Q: The target is methionyl-tRNA formyltransferase from Enterobacteriaceae.

Target sequence: MKDRPVKVWKASVIDTATNAAPGTILEANKQGIQVATGDGILNLLSLQPAGKKAMSAQDLLNSRREWFVPGNRLV

Starting antibody Fv, numbered sequentially along each chain: VH: QVQLQQSGAELVRPGASVTLSCKASGYTFIAYYMHWVKQTPVHGLEWIGTIDPYDGKAAYNQKFKGKAILTAGKSSSTAYMELRSLTSEDSAVYYCTGGQLYGSYWGQGTLVTVSA VL: DVVMTQTPLSLPVSLGDQASISCRSSQSLLRPRGSNLLHWYLQKPGQSPNLLIYKASNRASGVPDRFSGSGSGTDFTLKISRVEAEDLGVYFCSQFLGTRLTFGGGTKLEIK

Predicted complex (target, then binder):
């Protein structure tokens, strides 16, 4: 799903020294979609795909699991 | 359960090349950087370079450009470092370090001895 | 490149002493969100380095609470409140900016 924008409406921060490139998907499950940043991990909780209403990370994963495969990188 | 298993000690002659390996297990290999570090009594720990296993791109300490070449095999979850044109200054213990948390896991080290 | 300077180079102690190790960086390690990308490692004799403290003050898993890190910007300190025999070895500070690392020269903690 690299070319489709997704707005982030709710996220939490995990304060750790992650060893991943910014944008790397680390986990994707019912607790959220964890994405590496330059300083810590951003756990995405509510997201809005283009043309749709905001939804929970779990709901988005139920319909678009292939967008958020751990190890892949968001652009 | 995370392990970084490095290849065995090397005894090599000046002018030769050697390739060291670092096999990762227990985490998603392509998600995380792998770093290589040289250790000598004189210089302590020196960063050599970092490989991004996702795209195969590497960043190097300028001191080691041309000396070290970093690569990664995604399917084998293995990082490699080739050391070229070896001299006695390249005799050292070489570590890989990686895993989910920066610096949390180190390989056991590979001793390279360059001897005429 | 960021230069990391550790003092002292050698720190002789008696068991039970408090120990203090300093690390200074040539550039600020403070990120805009307030974290410091400064890390501490212990290398015990015959072993690989092990992470003790990450982001200046956070103890890694399994690290006893007698270890503490402090400091911000360019000046950082590692303290051991009561040195035990298992704490002997060489302590390194390090920094990580993007994909680039540098290490301090090390501090050998040893019995006097």
């Amino acid at each position: 799903m690299k070319d489709r924008p997704v707005k982030v409406w709710k996220a939490s921060v995990i304060d750790t020294a992650t060893n991943a490139a910014p944008g790397t998907i680390l986990e994707a499950n019912k607790q959220g979609i964890q994405v590496a940043t330059g300083d810590g991990i951003l756990n995405l909780l509510s997201l809005q795909p283009a043309g749709k209403k905001a939804m929970s990370a779990q709901d988005l994963l139920n319909s678009r699991r292939e967008w958020f495969v751990p190890g892949n990188r968001l652009v | 359960q995370v392990q970084l298993q490095q290849s065995g000690a090397e005894l090599v002659r000046p002018g030769a090349s050697v390739t060291l390996s670092c096999k990762a297990s227990g985490y998603t290999f392509i998600a995380y950087y792998m770093h290589w570090v040289k250790q000598t009594p004189v210089h302590g720990l020196e960063w050599i370079g970092t490989i991004d296993p996702y795209d195969g791109k590497a960043a190097y300490n300028q001191k080691f450009k041309g000396k070290a070449i970093l690569t990664a095999g995604k399917s084998s979850s293995t990082a490699y470092m080739e050391l070229r044109s070896l001299t006695s200054e390249d005799s050292a213990v070489y570590y890989c370090t990686g895993g989910q948390l920066y610096g949390s896991y180190w390989g056991q080290g590979t001793l390279v001895t360059v001897s005429a | 490149d960021v230069v990391m300077t550790q003092t002292p180079l050698s720190l002789p102690v008696s068991l039970g002493d408090q120990a203090s190790i300093s690390c200074r960086s040539s550039q600020s390690l403070l990120r805009p969100r307030g974290s410091n990308l400064l890390h501490w490692y212990l290398q015990k004799p015959g072993q690989s380095p092990n992470l003790l403290i990450y982001k200046a003050s956070n103890r890694a898993s399994g690290v006893p609470d007698r270890f503490s890190g402090s400091g911000s910007g360019t000046d950082f300190t590692l303290k051991i409140s009561r040195v035990e025999a298992e704490d002997l070895g060489v302590y390194f500070c390090s920094q990580f900016l993007g994909t680039r690392l540098t290490f301090g020269g090390g501090t050998k903690l040893e019995i006097k």

A: Every structure and binding effect discussed here is a computer prediction, not a measurement.

Q: What happens with heavy-chain Met34→Ile and light-chain Leu97→Tyr?

A: The pair is predicted to be helpful, so this mutant becomes the template, the design that further swaps build on. Neither position holds a steady target contact before or after. Light-chain Lys55 moves a hydrogen bond from the target's Thr16 backbone to that of Asp15, which hardly explains the gain.

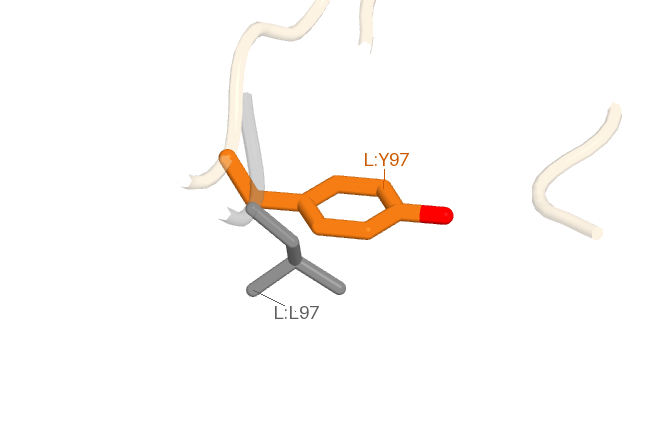
Light-chain Leu97→Tyr, with the old side chain gray and the new one orange; target residues, blue elsewhere, are too distant to appear. Throughout, dashed lines are the polar contacts of just the one model drawn; the text counts only contacts that most of the models share.

Q: And heavy-chain Ile30→Tyr and Gln100→Ala with light-chain Gly98→Gln?

A: This mutant is inferior by the score and is dropped. Tyr30 lies against the target's Gly71 as isoleucine does, Ala100 keeps the backbone bond to target Asn19, and Gln98 finds no partner. Light-chain Lys55 loses its bond to target Asp15, but no single swap can be blamed.

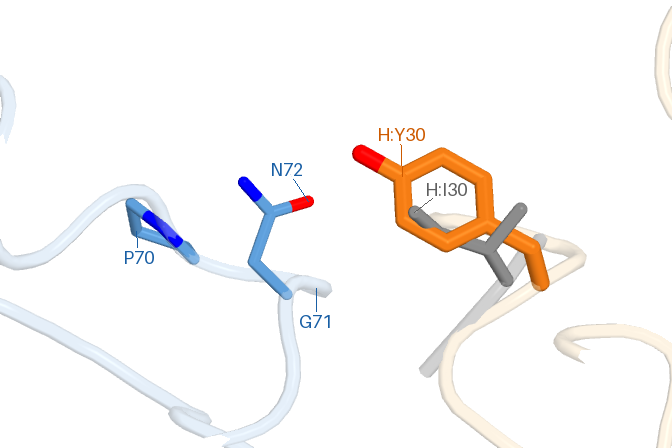
Heavy-chain Ile30→Tyr beside target Pro70, Gly71 and Asn72.

Q: What about Thr28→Asn, Gln100→Ala and Gly103→Leu, all heavy-chain?

A: It is expected to be a stronger binder and becomes the template. Where threonine only grazes the target, Asn28 hydrogen-bonds to the Gly71 backbone. Leu103 adds a side chain against target Asn19, to which Ala100 still bonds through its backbone. The pose shifts too: heavy-chain Ile30 moves from target Gly71 to Arg73, and heavy-chain Ala31 pairs backbones with target Ala21.

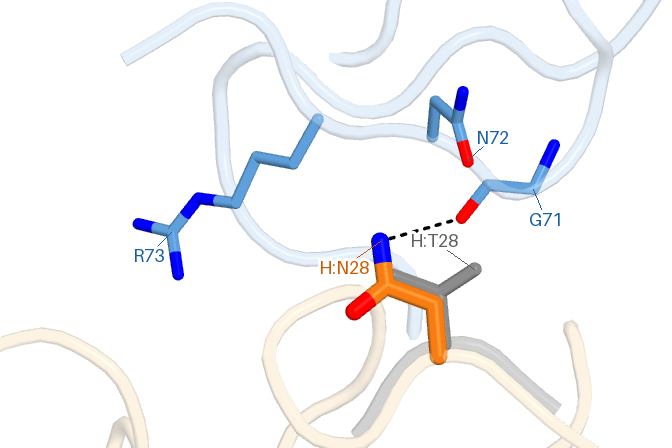
Heavy-chain Thr28→Asn near target Gly71, Asn72 and Arg73, with the old binder laid onto the new pose.

Q: How does heavy-chain Ser104→Glu fare with light-chain Gly98→Gln?

A: It is predicted to bind much worse, so the template stays. Glu104, like serine, has no steady target contact, and Gln98 merely brushes the target's Gly38 and Asp39. The cost may be indirect: heavy-chain Leu101 loses its backbone bond to target Asn19, and heavy-chain Tyr54 leaves target Arg73.

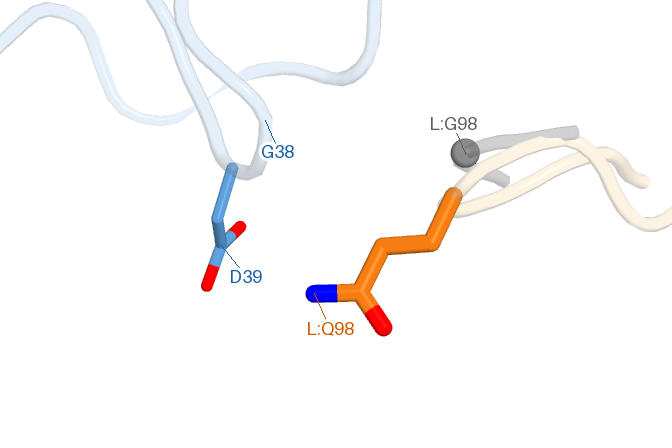
Light-chain Gly98→Gln near target Gly38 and Asp39.

Q: Heavy-chain Gly99→Phe with light-chain Ser35→Asp?

A: These swaps are predicted to be harmless but bring no gain, and are not kept. Phenylalanine, like glycine, only skims the target's Asn19. Asp35 trades serine's bond to the target's Asp15 backbone for one to Thr16. Other gains and losses seem to cancel.

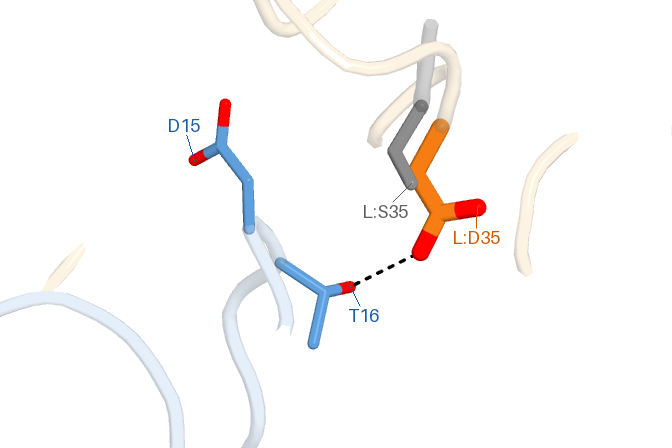
Light-chain Ser35→Asp beside target Asp15 and Thr16.

Q: What do heavy-chain Asn28→Ser, Tyr33→Trp and His35→Tyr do?

A: The mutant is expected to be a weaker binder and is set aside. Ser28 bonds to the target's Pro70 backbone instead of Gly71. Trp33 keeps only part of tyrosine's hydrogen bonding to target Asn19, and Tyr35 touches that residue without histidine's bond. Heavy-chain Leu101 loses its hold there too, suggesting that larger rings disturb the polar network around this asparagine.

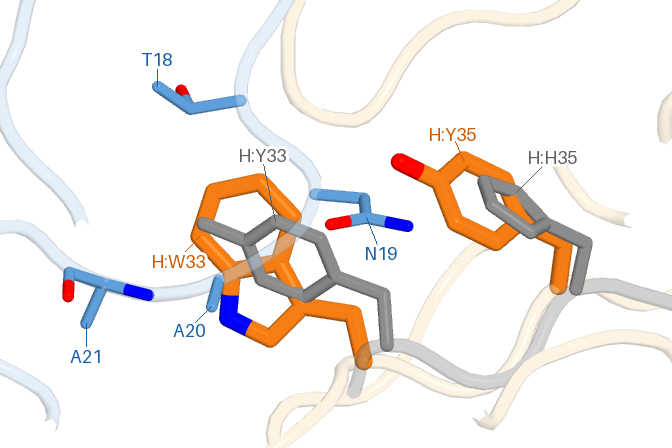
Heavy-chain Tyr33→Trp and His35→Tyr around target Thr18, Asn19, Ala20 and Ala21, with the old binder laid onto the new pose.

Q: And heavy-chain Tyr33→Ile with light-chain Tyr97→Arg?

A: The combination is predicted to be harmful and is discarded. Ile33 retains the backbone bonds to the target's Asn19 but no longer rests against it. In the current template, Tyr97 lies on target Ala17 and hydrogen-bonds to target Asp39. Arginine might seem suited to that acid, yet it only grazes Ala17. Either loss could matter.

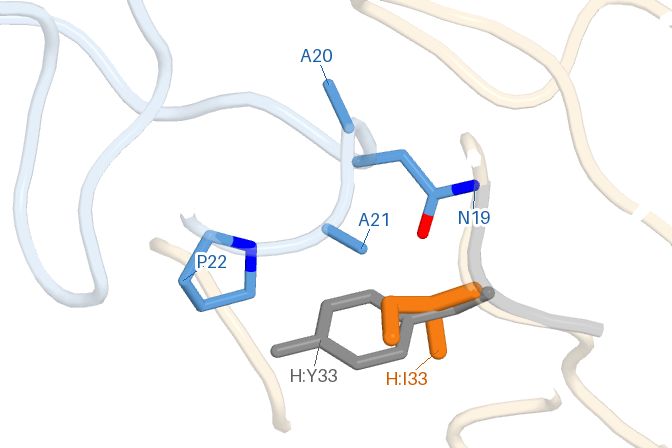
Heavy-chain Tyr33→Ile beside target Asn19, Ala20, Ala21 and Pro22.

Q: What does heavy-chain Ile30→Tyr do alone?

A: It is far inferior by the score, and isoleucine stays. The backbone bond to the target's Arg73 survives, but the packing against it disappears. A compact, branched hydrocarbon probably fits along that arginine better than a long ring.

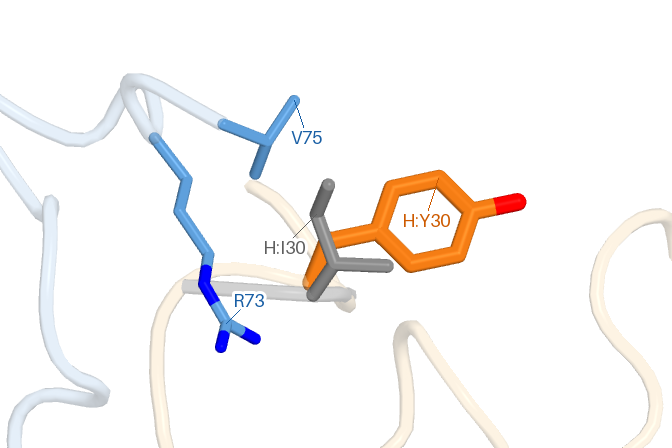
Heavy-chain Ile30→Tyr near target Arg73 and Val75.

Q: And light-chain Ser35→Asp alone?

A: It is predicted to bind about equally well, leaving the template unchanged. Its hydrogen bond again moves from the target's Asp15 backbone to Thr16, while light-chain Arg31 loses its salt bridge to target Asp39. This edge of the interface appears to tolerate rearrangement.

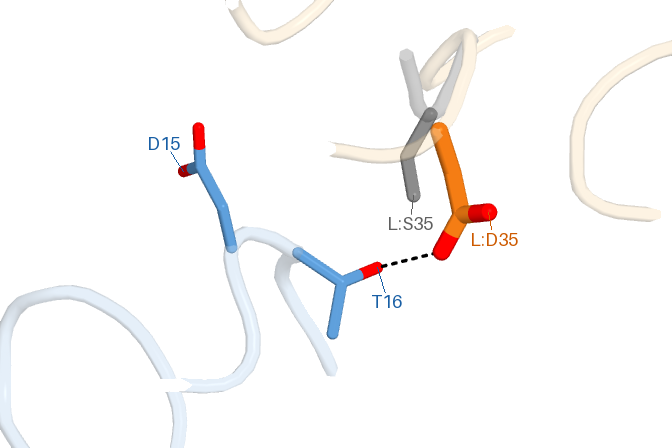
Light-chain Ser35→Asp next to target Asp15 and Thr16.

Q: What about heavy-chain Asp52→Val with light-chain Ser35→Gly?

A: A much weaker binder is expected, so neither swap is kept. Valine cannot replace aspartate's salt bridge to the target's Arg73, and heavy-chain Ile30 lets go of that arginine too. Glycine forfeits serine's bond to target Asp15. The lost charge pair is a plausible cause, though it is not isolated.

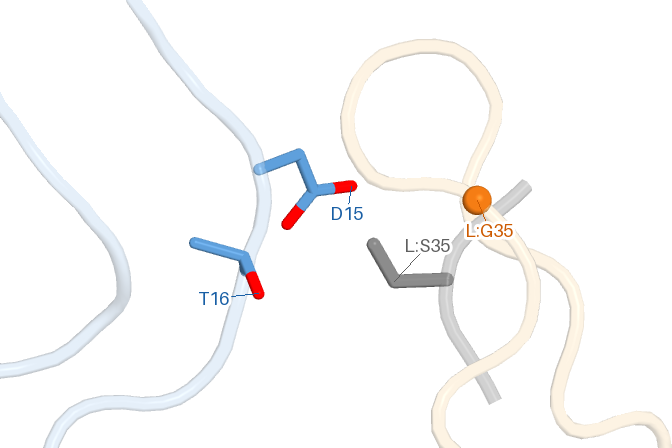
Light-chain Ser35→Gly near target Asp15 and Thr16.

Q: Heavy-chain Tyr33→Glu with light-chain Phe96→Leu?

A: The pair is predicted to be very harmful and is dropped. In the template, both rings lie against the target's Asn19, with Tyr33 also reaching Ala21 and Phe96 reaching Thr18. The mutant yields no reliable docking, so its contacts cannot be read. Placing a charge against this uncharged stretch may be costly.

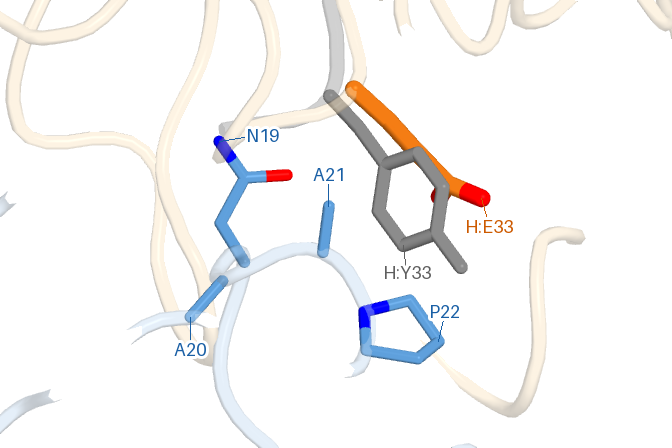
Heavy-chain Tyr33→Glu near target Asn19, Ala20, Ala21 and Pro22, with the mutant laid onto the template's pose.

Q: How do heavy-chain Asp52→Phe and Leu103→Phe fare?

A: This mutant is predicted to bind far worse, and the template stands. Again, its placement is too uncertain to interpret. The swaps remove the charge that pairs with the target's Arg73 and enlarge the side chain beside its Asn19, and either could be responsible.

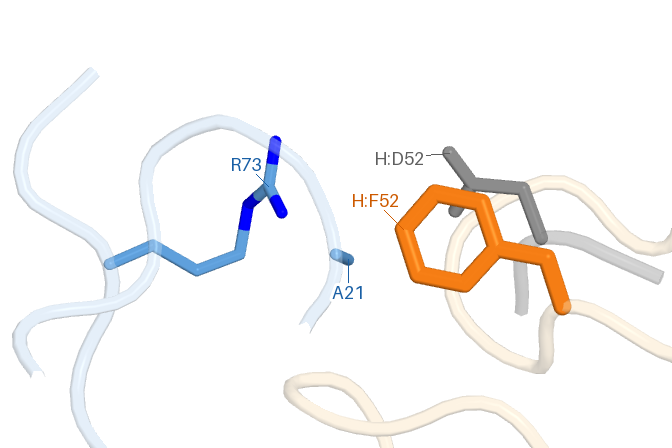
Heavy-chain Asp52→Phe near target Ala21 and Arg73.

Q: What if heavy-chain Gly99→Phe joins light-chain Ser35→Asp and Gly98→Gln?

A: It is about level by the score and is not adopted. Phe99 skims the target's Asn19, Asp35 bonds to target Thr16, and Gln98 makes no lasting contact. Since glutamine is tolerated here, heavy-chain Glu104 becomes the likelier culprit in their earlier pairing.

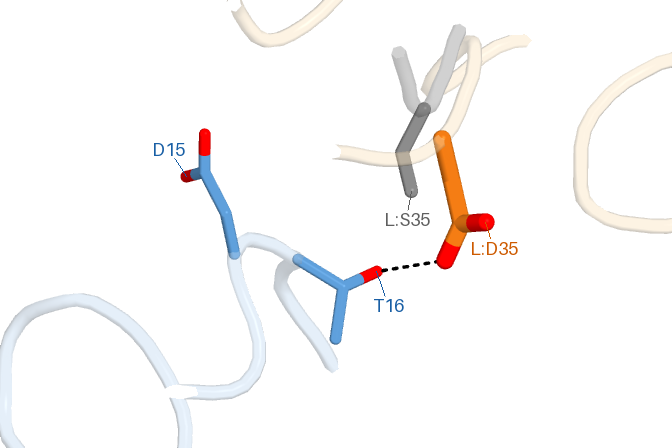
Light-chain Ser35→Asp alongside target Asp15 and Thr16.

Q: And reverting heavy-chain Leu103→Gly?

A: The reversion is predicted to be strongly harmful, so leucine stays. Its contact with the target's Asn19 vanishes and the pose shifts, with heavy-chain Ile30 sliding from target Arg73 back to Gly71. Leucine thus appears to support the pose that arrived with it.

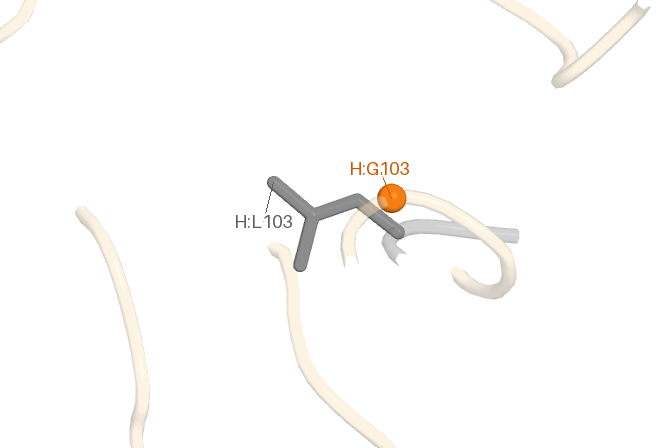
Heavy-chain Leu103→Gly, with the old binder laid onto the new pose and no target residue near enough to draw.

Q: What does light-chain Phe96→Leu do alone?

A: The mutant is superior by the score and becomes the template. Leucine gives up the target's Thr18 but stays against Asn19. Light-chain Ser35 now bonds to target Thr16, and light-chain Tyr97 settles onto target Asp39, so the smaller side chain may let its neighbors seat better. This also points to heavy-chain Glu33 as the problem in their earlier pairing.

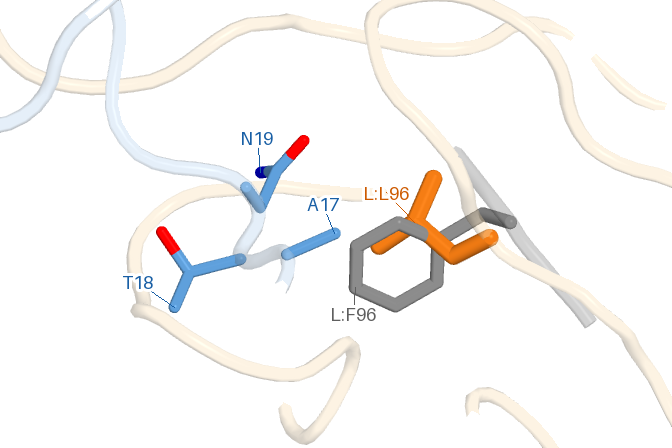
Light-chain Phe96→Leu beside target Ala17, Thr18 and Asn19.

Q: Heavy-chain Leu103→Tyr?

A: It is expected to be a far weaker binder and is rejected. Tyrosine only brushes the target's Asn19, where leucine fits against it. Heavy-chain Tyr54 also loses target Arg73, and light-chain Ser35 loses target Thr16. Given the glycine and phenylalanine mutants, this site seems to need a medium-sized aliphatic side chain.

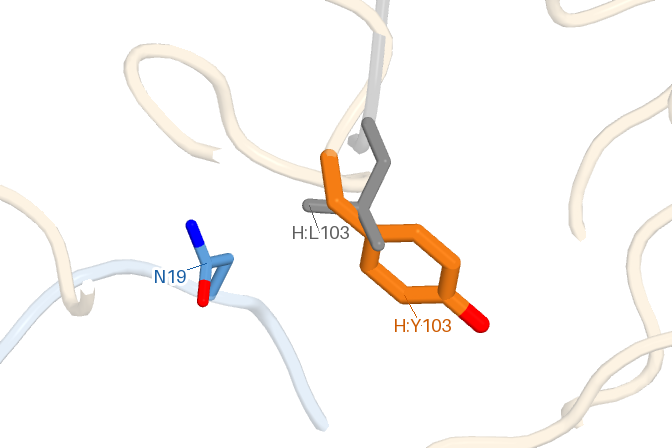
Heavy-chain Leu103→Tyr beside target Asn19.

Q: And heavy-chain Ile30→Thr with light-chain Ser35→Asn?

A: This mutant is predicted to bind worse and is not kept. Threonine, like tyrosine, retains the backbone bond to the target's Arg73 but loses the packing. Asn35 still touches target Thr16 but bonds to the Asp15 backbone instead. The missing isoleucine contact may be the cause, though the swaps are not separated.

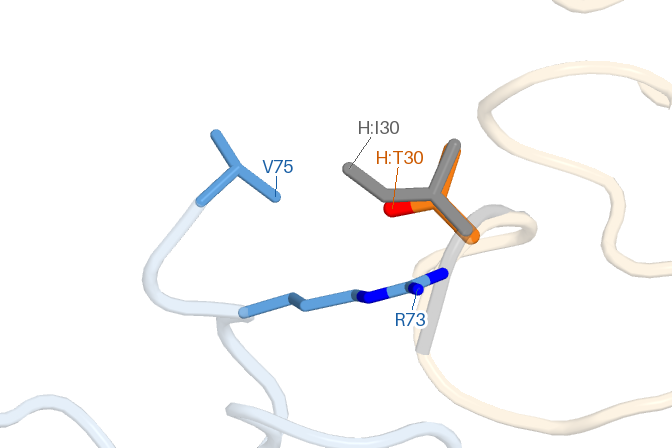
Heavy-chain Ile30→Thr near target Arg73 and Val75.

Q: Which design comes out best overall?

A: The last template, which is predicted to bind far better than the start, with a confidently modelled interface. It carries heavy-chain Thr28→Asn, Met34→Ile, Gln100→Ala and Gly103→Leu, plus light-chain Phe96→Leu and Leu97→Tyr.

Final sequence: VH: QVQLQQSGAELVRPGASVTLSCKASGYNFIAYYIHWVKQTPVHGLEWIGTIDPYDGKAAYNQKFKGKAILTAGKSSSTAYMELRSLTSEDSAVYYCTGGALYLSYWGQGTLVTVSA VL: DVVMTQTPLSLPVSLGDQASISCRSSQSLLRPRGSNLLHWYLQKPGQSPNLLIYKASNRASGVPDRFSGSGSGTDFTLKISRVEAEDLGVYFCSQLYGTRLTFGGGTKLEIK

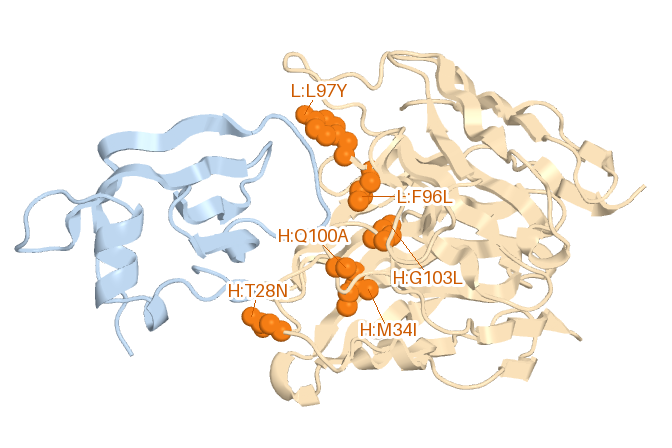
The final complex, with the target pale blue, the binder pale orange and the changed side chains as orange spheres.

Q: What does this target want from a binder?

A: The predictions favor enclosing the target's Asn19 with hydrogen bonds from heavy-chain His35 and the backbones of heavy-chain Tyr33, Ala100 and Leu101. Snug packing comes from the Tyr33 ring and from leucines at heavy-chain 103 and light-chain 96.

At the target's Arg73, they favor an acid at heavy-chain 52, flanked by heavy-chain Ile30 and Tyr54, with heavy-chain Asn28 bonding to target Gly71 nearby. Along the target's Asp15, Thr16 and Asp39, they favor light-chain Arg31 for salt bridges, Tyr97 for packing and hydrogen bonding, and a small polar residue at light-chain 35.

They disfavor tyrosine at heavy-chain 30, and glycine or an aromatic ring at heavy-chain 103. On the less certain evidence of combined swaps, they also disfavor replacing heavy-chain Tyr33, His35 or Asp52, or putting glutamate at heavy-chain 104.